The target was a segment of human Mucin-6 (MUC6), a gel-forming mucin of the stomach. The site considered here consisted mainly of β-strands, together with neighbouring loops.

Target sequence: GHCSLEGGSFVTTFDARPYRFHGTCTYILLQSPQLPEDGALMAVYDKSGVSHSETSLVAVVYLSRQDKIVISQDEVVTNNGEAKWLPYKTRNITVFRQTSTHLQMATSFGLELVVQLRPIFQAYVTVGPQFRGQTRGLCGNFNGDTTDDFTTSMGIAEGTASLFVDSWRAGNCPAALERETDPCS

The starting design was a helical minibinder of 91 residues: GSEELFERAKELIDRAIEAARRGDFEEAKRLLDEAFKLIEEAARRGLDEELIEALRYAAKLVREGIEAGNPKLIRVAKWFLMVVWWEVDRR

Structure prediction before any mutation:
Amino acid sequence: GHCSLEGGSFVTTFDARPYRFHGTCTYILLQSPQLPEDGALMAVYDKSGVSHSETSLVAVVYLSRQDKIVISQDEVVTNNGEAKWLPYKTRNITVFRQTSTHLQMATSFGLELVVQLRPIFQAYVTVGPQFRGQTRGLCGNFNGDTTDDFTTSMGIAEGTASLFVDSWRAGNCPAALERETDPCS
Amino acid sequence: GSEELFERAKELIDRAIEAARRGDFEEAKRLLDEAFKLIEEAARRGLDEELIEALRYAAKLVREGIEAGNPKLIRVAKWFLMVVWWEVDRR
């Protein structure tokens, strides 16, 4: 399964459903029982221009009971708050520079993350077949059916990306509807 | 409880981040000093060691960002705290 986070907040789910959203928060990309130690993959978005509707990916975070790995657009990689030089290895995770413009996080549990650092900070998530039907978050549920990929954290299938994306916020952030009302007005 | 103490420490760090982003470094440093005191009190009460280390690191990143004039460190601290807070709420 492949999920992508590209350009101006464009997402393509594991079931190949594309959408775009505008937000300045941390969001849950992927949760699954297949991730060890209550693992989750998260994405951080922030303003990328003068308009509040221009947001982009600024960091990707892998979180578990053992690891809190942050890969940021500033090319800083940390684990549990400490900056790390690449290549960086734990028991189950290796983070390394794939090319001059790409970093890769490879894992023993079927998750692979590739981060493009330049020219635009983008991320590509790959999961093995064991994740089929067992994912939640912005990358969808990986069940082969695009009609329910916008399922909220409460289990409700929504017709709009904004309500779906808002339900997957991680932390105290403005809702997408509040951002659409532009604080400058 | 200990949950309230963590919430108060996080709030102080968040306020310090905002003050630093406005350029009010004296206020940011004052808020960080208060946050460190609460973090150490939480440690004495046996709050989750991993959470204590995370709070310490976030506060340290903000202070270092202010001292070095490096807003990237302050942004990283904010994102790190949001992830830690989500982890606590998830449990």
């Amino acid at each position: 399964g492949h999920c992508s986070l590209e350009g101006g907040s464009f997402v393509t789910t594991f079931d190949a459903r594309p959408y775009r959203f505008h937000g300045t928060c941390t969001y849950i990309l992927l949760q699954s029982p297949q991730l060890p130690e209550d693992g989750a993959l998260m994405a951080v978005y922030d303003k990328s221009g003068v308009s509040h509707s221009e947001t982009s990916l600024v960091a990707v975070v892998y979180l578990s009971r053992q690891d809190k790995i942050v890969i940021s657009q500033d090319e800083v990689v940390t684990n549990n708050g400490e900056a790390k030089w690449l290549p960086y290895k734990t028991r189950n995770i290796t983070v390394f520079r794939q090319t001059s413009t790409h970093l890769q996080m490879a894992t023993s549990f079927g998750l692979e993350l590739v981060v493009q650092l330049r020219p635009i900070f983008q991320a590509y998530v790959t999961v093995g077949p064991q994740f089929r039907g067992q994912t939640r978050g912005l990358c969808g549920n990986f069940n082969g059916d695009t009609t329910d990929d916008f399922t909220t954290s409460m289990g409700i299938a929504e017709g709009t990306a904004s309500l779906f994306v808002d339900s997957w916020r991680a932390g105290n952030c403005p809702a997408a509807l509040e951002r659409e009302t532009d604080p400058c007005s | 409880g200990s949950e309230e103490l963590f919430e108060r420490a996080k709030e102080l760090i968040d306020r310090a981040i905002e003050a630093a982003r406005r350029g009010d470094f004296e206020e940011a440093k004052r808020l960080l000093d208060e946050a460190f005191k609460l973090i150490e009190e939480a440690a004495r009460r046996g709050l989750d060691e991993e959470l204590i280390e995370a709070l310490r690191y976030a506060a340290k990143l903000v202070r270092e960002g202010i001292e070095a004039g490096n807003p990237k460190l302050i942004r990283v601290a904010k994102w790190f705290l949001m992830v830690v807070w989500w982890e606590v709420d998830r449990r």

All structures and effects described here were computed by structure prediction, and none was measured. The starting design could not be placed on the target with confidence. Each candidate was compared with the parent sequence, meaning the best design up to that point, and all substitutions were in the binder.

The first candidate carried K72->R in helix 4, where the lysine had no assignable contacts. With it in place, the binder appeared to match the parent's poor predicted binding. Its placement remained uncertain, and the substitution was dropped.

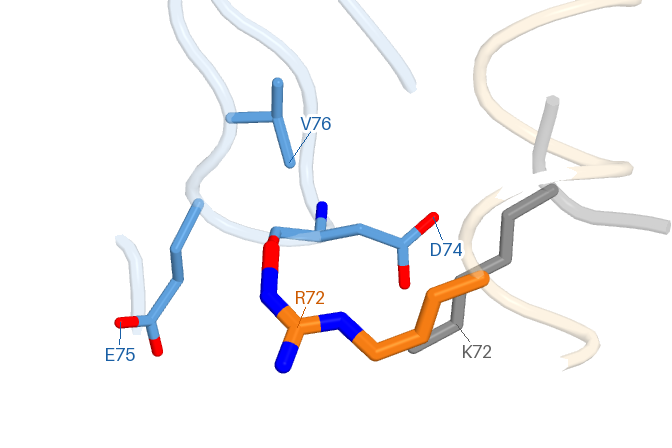
K72->R near target D74, E75 and V76, with the old side chain in gray, the new one in orange and target residues in blue. Dashes in these pictures mark polar contacts in a single prediction; the text goes by what most predictions agree on, which may be fewer bonds.

W86->F shrank an aromatic side chain in helix 4, also without known partners. Predicted affinity stayed at the same low level. No reliable interface emerged, and W86 was retained.

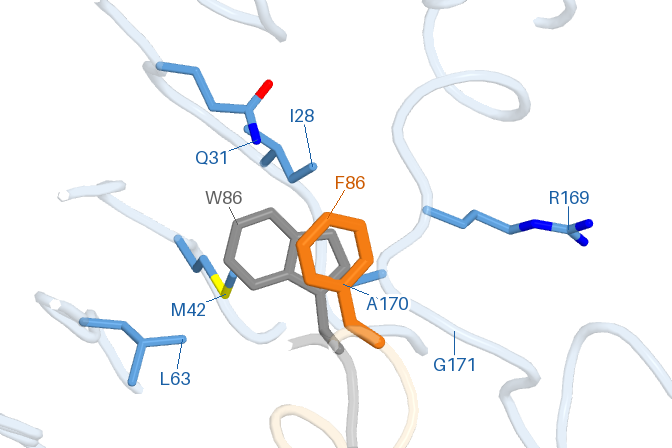
W86->F near target I28, M42, L63 and A170.

The next candidate combined Y57->W in helix 3 with F80->L in helix 4, neither position having defined contacts. The pair was binding-neutral in the prediction, leaving the complex unresolved, and was set aside.

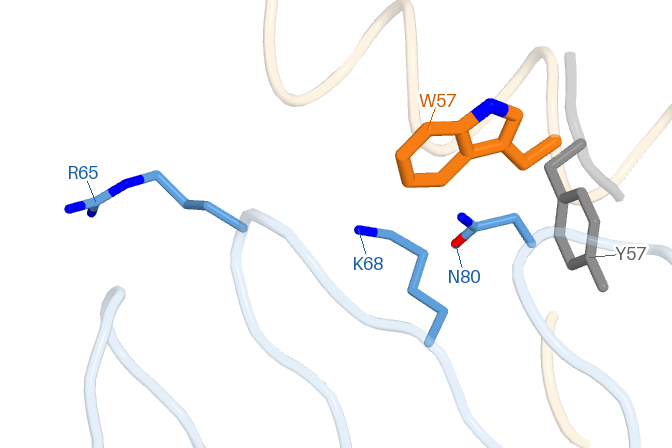
Y57->W near target R65, K68 and N80, with the old binder laid onto the new pose.

M82->T replaced a long helix 4 side chain, its contacts likewise unknown, with a short polar one. This binder was predicted to fare as poorly as the parent sequence. It again lacked a dependable placement, so the starting design stood.

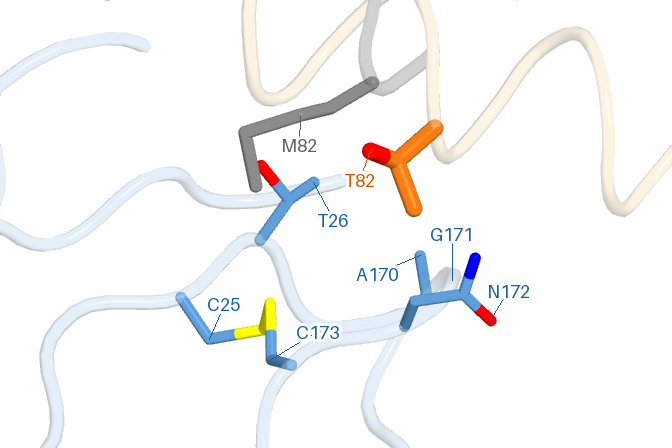
M82->T near target C25, T26, A170 and C173.

W86->M exchanged the unplaced tryptophan for a flexible hydrophobic residue. Predicted affinity rose sharply, and this candidate became the parent sequence. M86 rested against target T26, M42 and V61. Methionine may have adapted to this largely nonpolar surface in a way that neither aromatic ring could in the starting background.

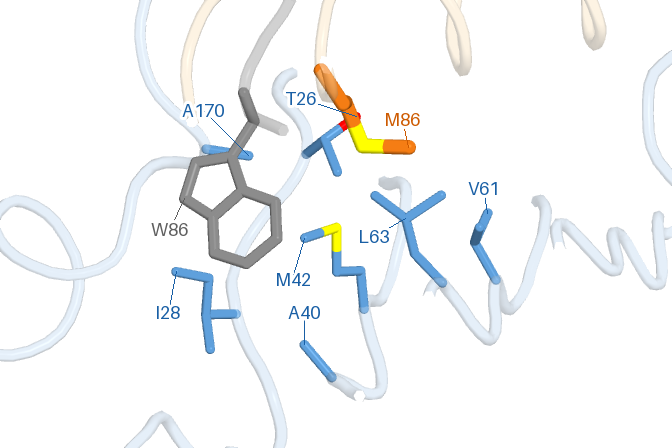
W86->M among target T26, I28, M42 and V61.

F80->L and M86->F were then made together. Binder F80 had lain against target loop residues N80 and G81, and M86 against target T26, M42 and V61. The pair greatly helped predicted binding and was carried forward. The binder shifted, bringing L80 onto target K68 and V70, and F86 onto target I28, M42 and A170. Binder Y57 gained contact with target K68 and traded a hydrogen bond to the target G81 backbone for one to N80. Binder R75 and M82 lost their packing against target D74 and V44, respectively, while binder E64 approached the similarly charged target E82.

The earlier W86->F candidate differed from this one only at position 80, so leucine mattered, at least alongside F86. Its smaller side chain probably let helix 4 settle onto the strands.

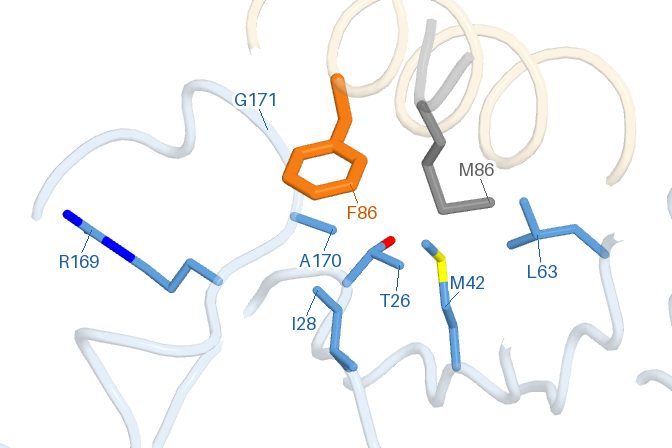
M86->F beside target I28, M42 and A170.

D14->Y altered a helix 1 residue that made no persistent contact with the target. With it, the binder was predicted to underperform the parent sequence by a wide margin, and it was rejected. The complex was no longer confidently modelled, a result the contacts did not explain.

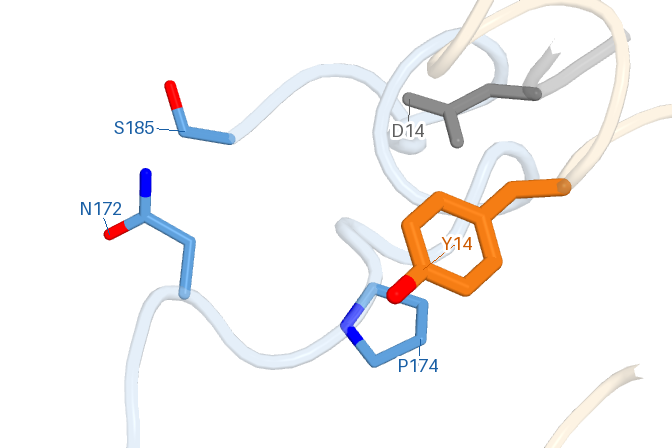
D14->Y with target N172, P174 and S185.

Another candidate paired L73->W with F86->W in helix 4. L73 had grazed target V76, T78, G81 and A83, while F86 sat on target I28, M42 and A170. Computed affinity fell steeply, no clear binding mode remained, and the parent was kept. Tryptophan may have been too bulky at position 73, although the two effects were not separated.

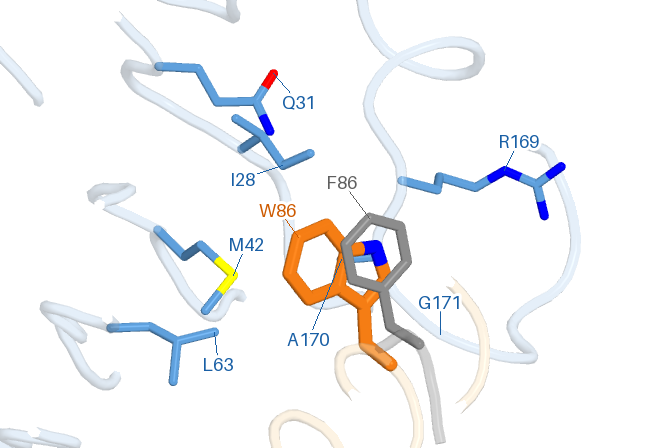
F86->W near target I28, Q31, M42 and A170.

L61->E and F86->Y made two side chains more polar. L61, in helix 3, had lightly touched target N80 and G81, and F86 had occupied the patch around target I28. The pair severely hindered predicted binding and was discarded. No new contacts could be trusted. Either a charge at position 61 or a hydroxyl at the hydrophobic patch could have been responsible.

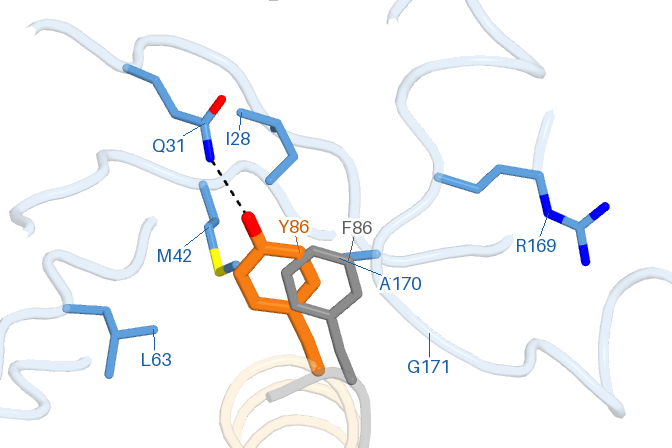
F86->Y near target I28, M42, L63 and A170.

A77->V, M82->T and F86->W were introduced together in helix 4. A77 had no regular target partner, M82 skimmed target C25, T26, A170 and C173, and F86 met target I28, M42 and A170. The binder was predicted to outbind the parent sequence by far, and replaced it. V77 still made no lasting contact, T82 brushed target T26, A170 and G171, and W86 kept the partners of F86. Binder W79 lost its contact with target V70.

A shorter residue at position 82 may have left room for the larger ring to cover the hydrophobic patch. No single substitution could be credited, however, and T82 with W86 had been insufficient in the starting background.

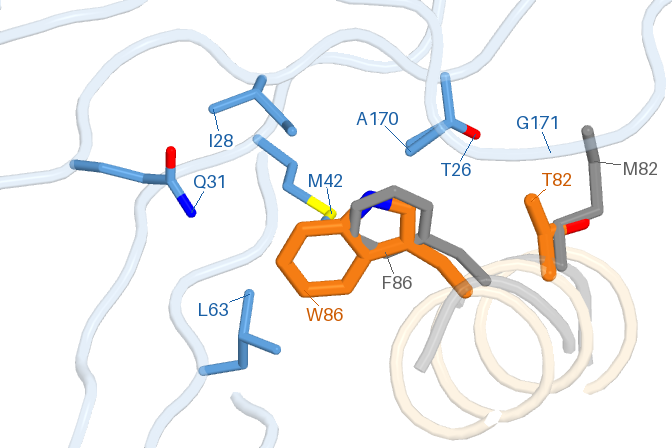
F86->W and M82->T beside target T26, I28, M42, A170 and G171.

V77->A and T82->Q changed a residue without stable target contacts and one lightly touching target T26, A170 and G171. Predicted affinity fell slightly, so the parent was retained. Q82 formed a hydrogen bond to the backbone of target N172, and binder W79 regained target V70, yet these additions brought no net benefit. The small loss suggested that neither V77 nor T82 was essential.

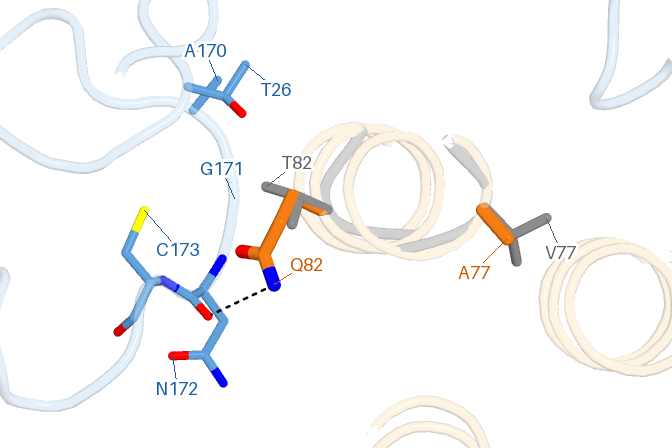
T82->Q and V77->A with target T26, A170, G171 and N172.

K72->Y, V83->Q and W86->M spanned the contact face of helix 4. K72 had leaned on target D74 and V76, V83 on target L63 and K68, and W86 on target I28, M42 and A170. The combination strongly hindered modelled binding and was not adopted. With the placement now uncertain, the cause could not be assigned. Methionine had been tolerated at position 86 before, which cast some suspicion on the lost charge at 72 or the polar group at 83.

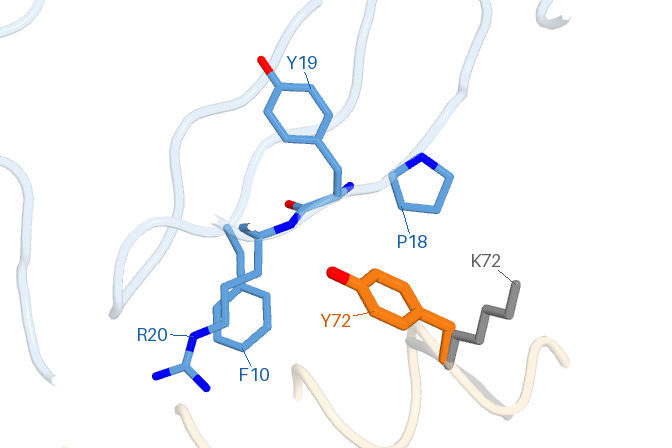
K72->Y near target F10, P18, Y19 and R20, with the old binder laid onto the new pose.

L61->T and W86->I put β-branched residues where leucine had grazed target N80 and G81 and tryptophan had covered target I28, M42 and A170. This binder was expected to bind far more weakly than the parent sequence, which was kept. It had no well-defined position on the target. Isoleucine may have covered the patch poorly, or threonine may have unsettled helix 3.

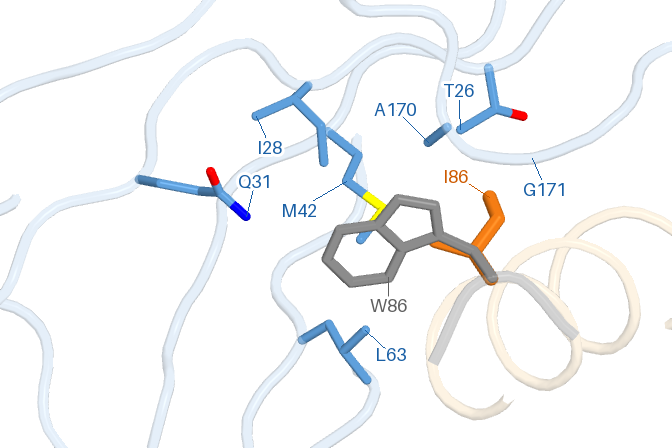
W86->I near target I28, M42, L63 and A170.

G65->A in helix 3 was combined with K78->A and T82->V in helix 4. Only T82 had regularly met the target, lightly, at T26, A170 and G171. Predicted affinity stayed about where it was, and the parent was unchanged. Neither alanine engaged the target, while V82 just reached target T26 and A170, suggesting that the threonine hydroxyl contributed little.

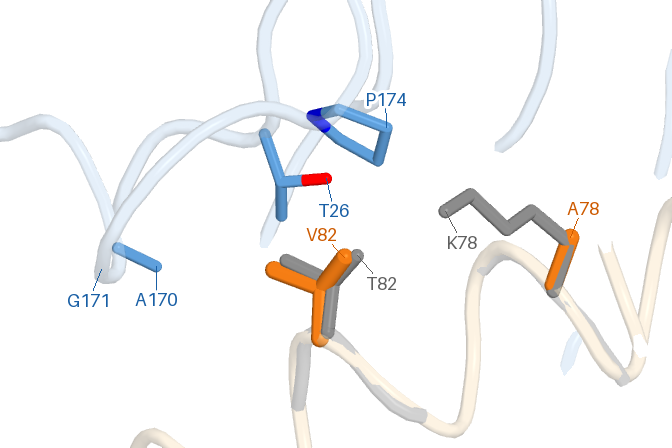
T82->V and K78->A with target T26, A170, G171 and P174.

The best design overall differed from the start by A77->V, F80->L and M82->T. It had a confidently modelled interface and was predicted to bind far better.

Final sequence: GSEELFERAKELIDRAIEAARRGDFEEAKRLLDEAFKLIEEAARRGLDEELIEALRYAAKLVREGIEAGNPKLIRVVKWLLTVVWWEVDRR

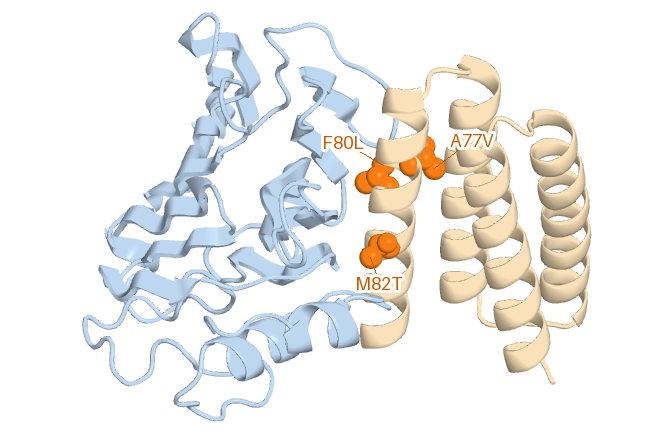
The final complex, with the target in pale blue, the binder in pale orange and the side chains that differ from the start as orange spheres.

The predictions favored a binder that laid the hydrophobic face of helix 4 across the target's strands. Binder V76 met target V70 and T78, W79 covered target V44, V58, A59 and S72, and V83 met target L63 and K68. Leucine was preferred to phenylalanine at position 80, against target K68 and V70. Position 86 called for a large hydrophobic residue at the patch around target M42, with methionine, phenylalanine or tryptophan serving according to the background. The best designs paired W86 with a small threonine or valine at 82.

Polar contacts bordered this core: salt bridges from binder R75 to target D74 and binder E87 to target K68, and a hydrogen bond from binder Y57 to target N80, none tested in isolation. The predictions disfavored D14->Y, as well as combinations containing a polar residue at 61 or 83, a bulky aromatic at 72 or 73, or tyrosine or isoleucine at 86, although the individual costs within those combinations remained unresolved.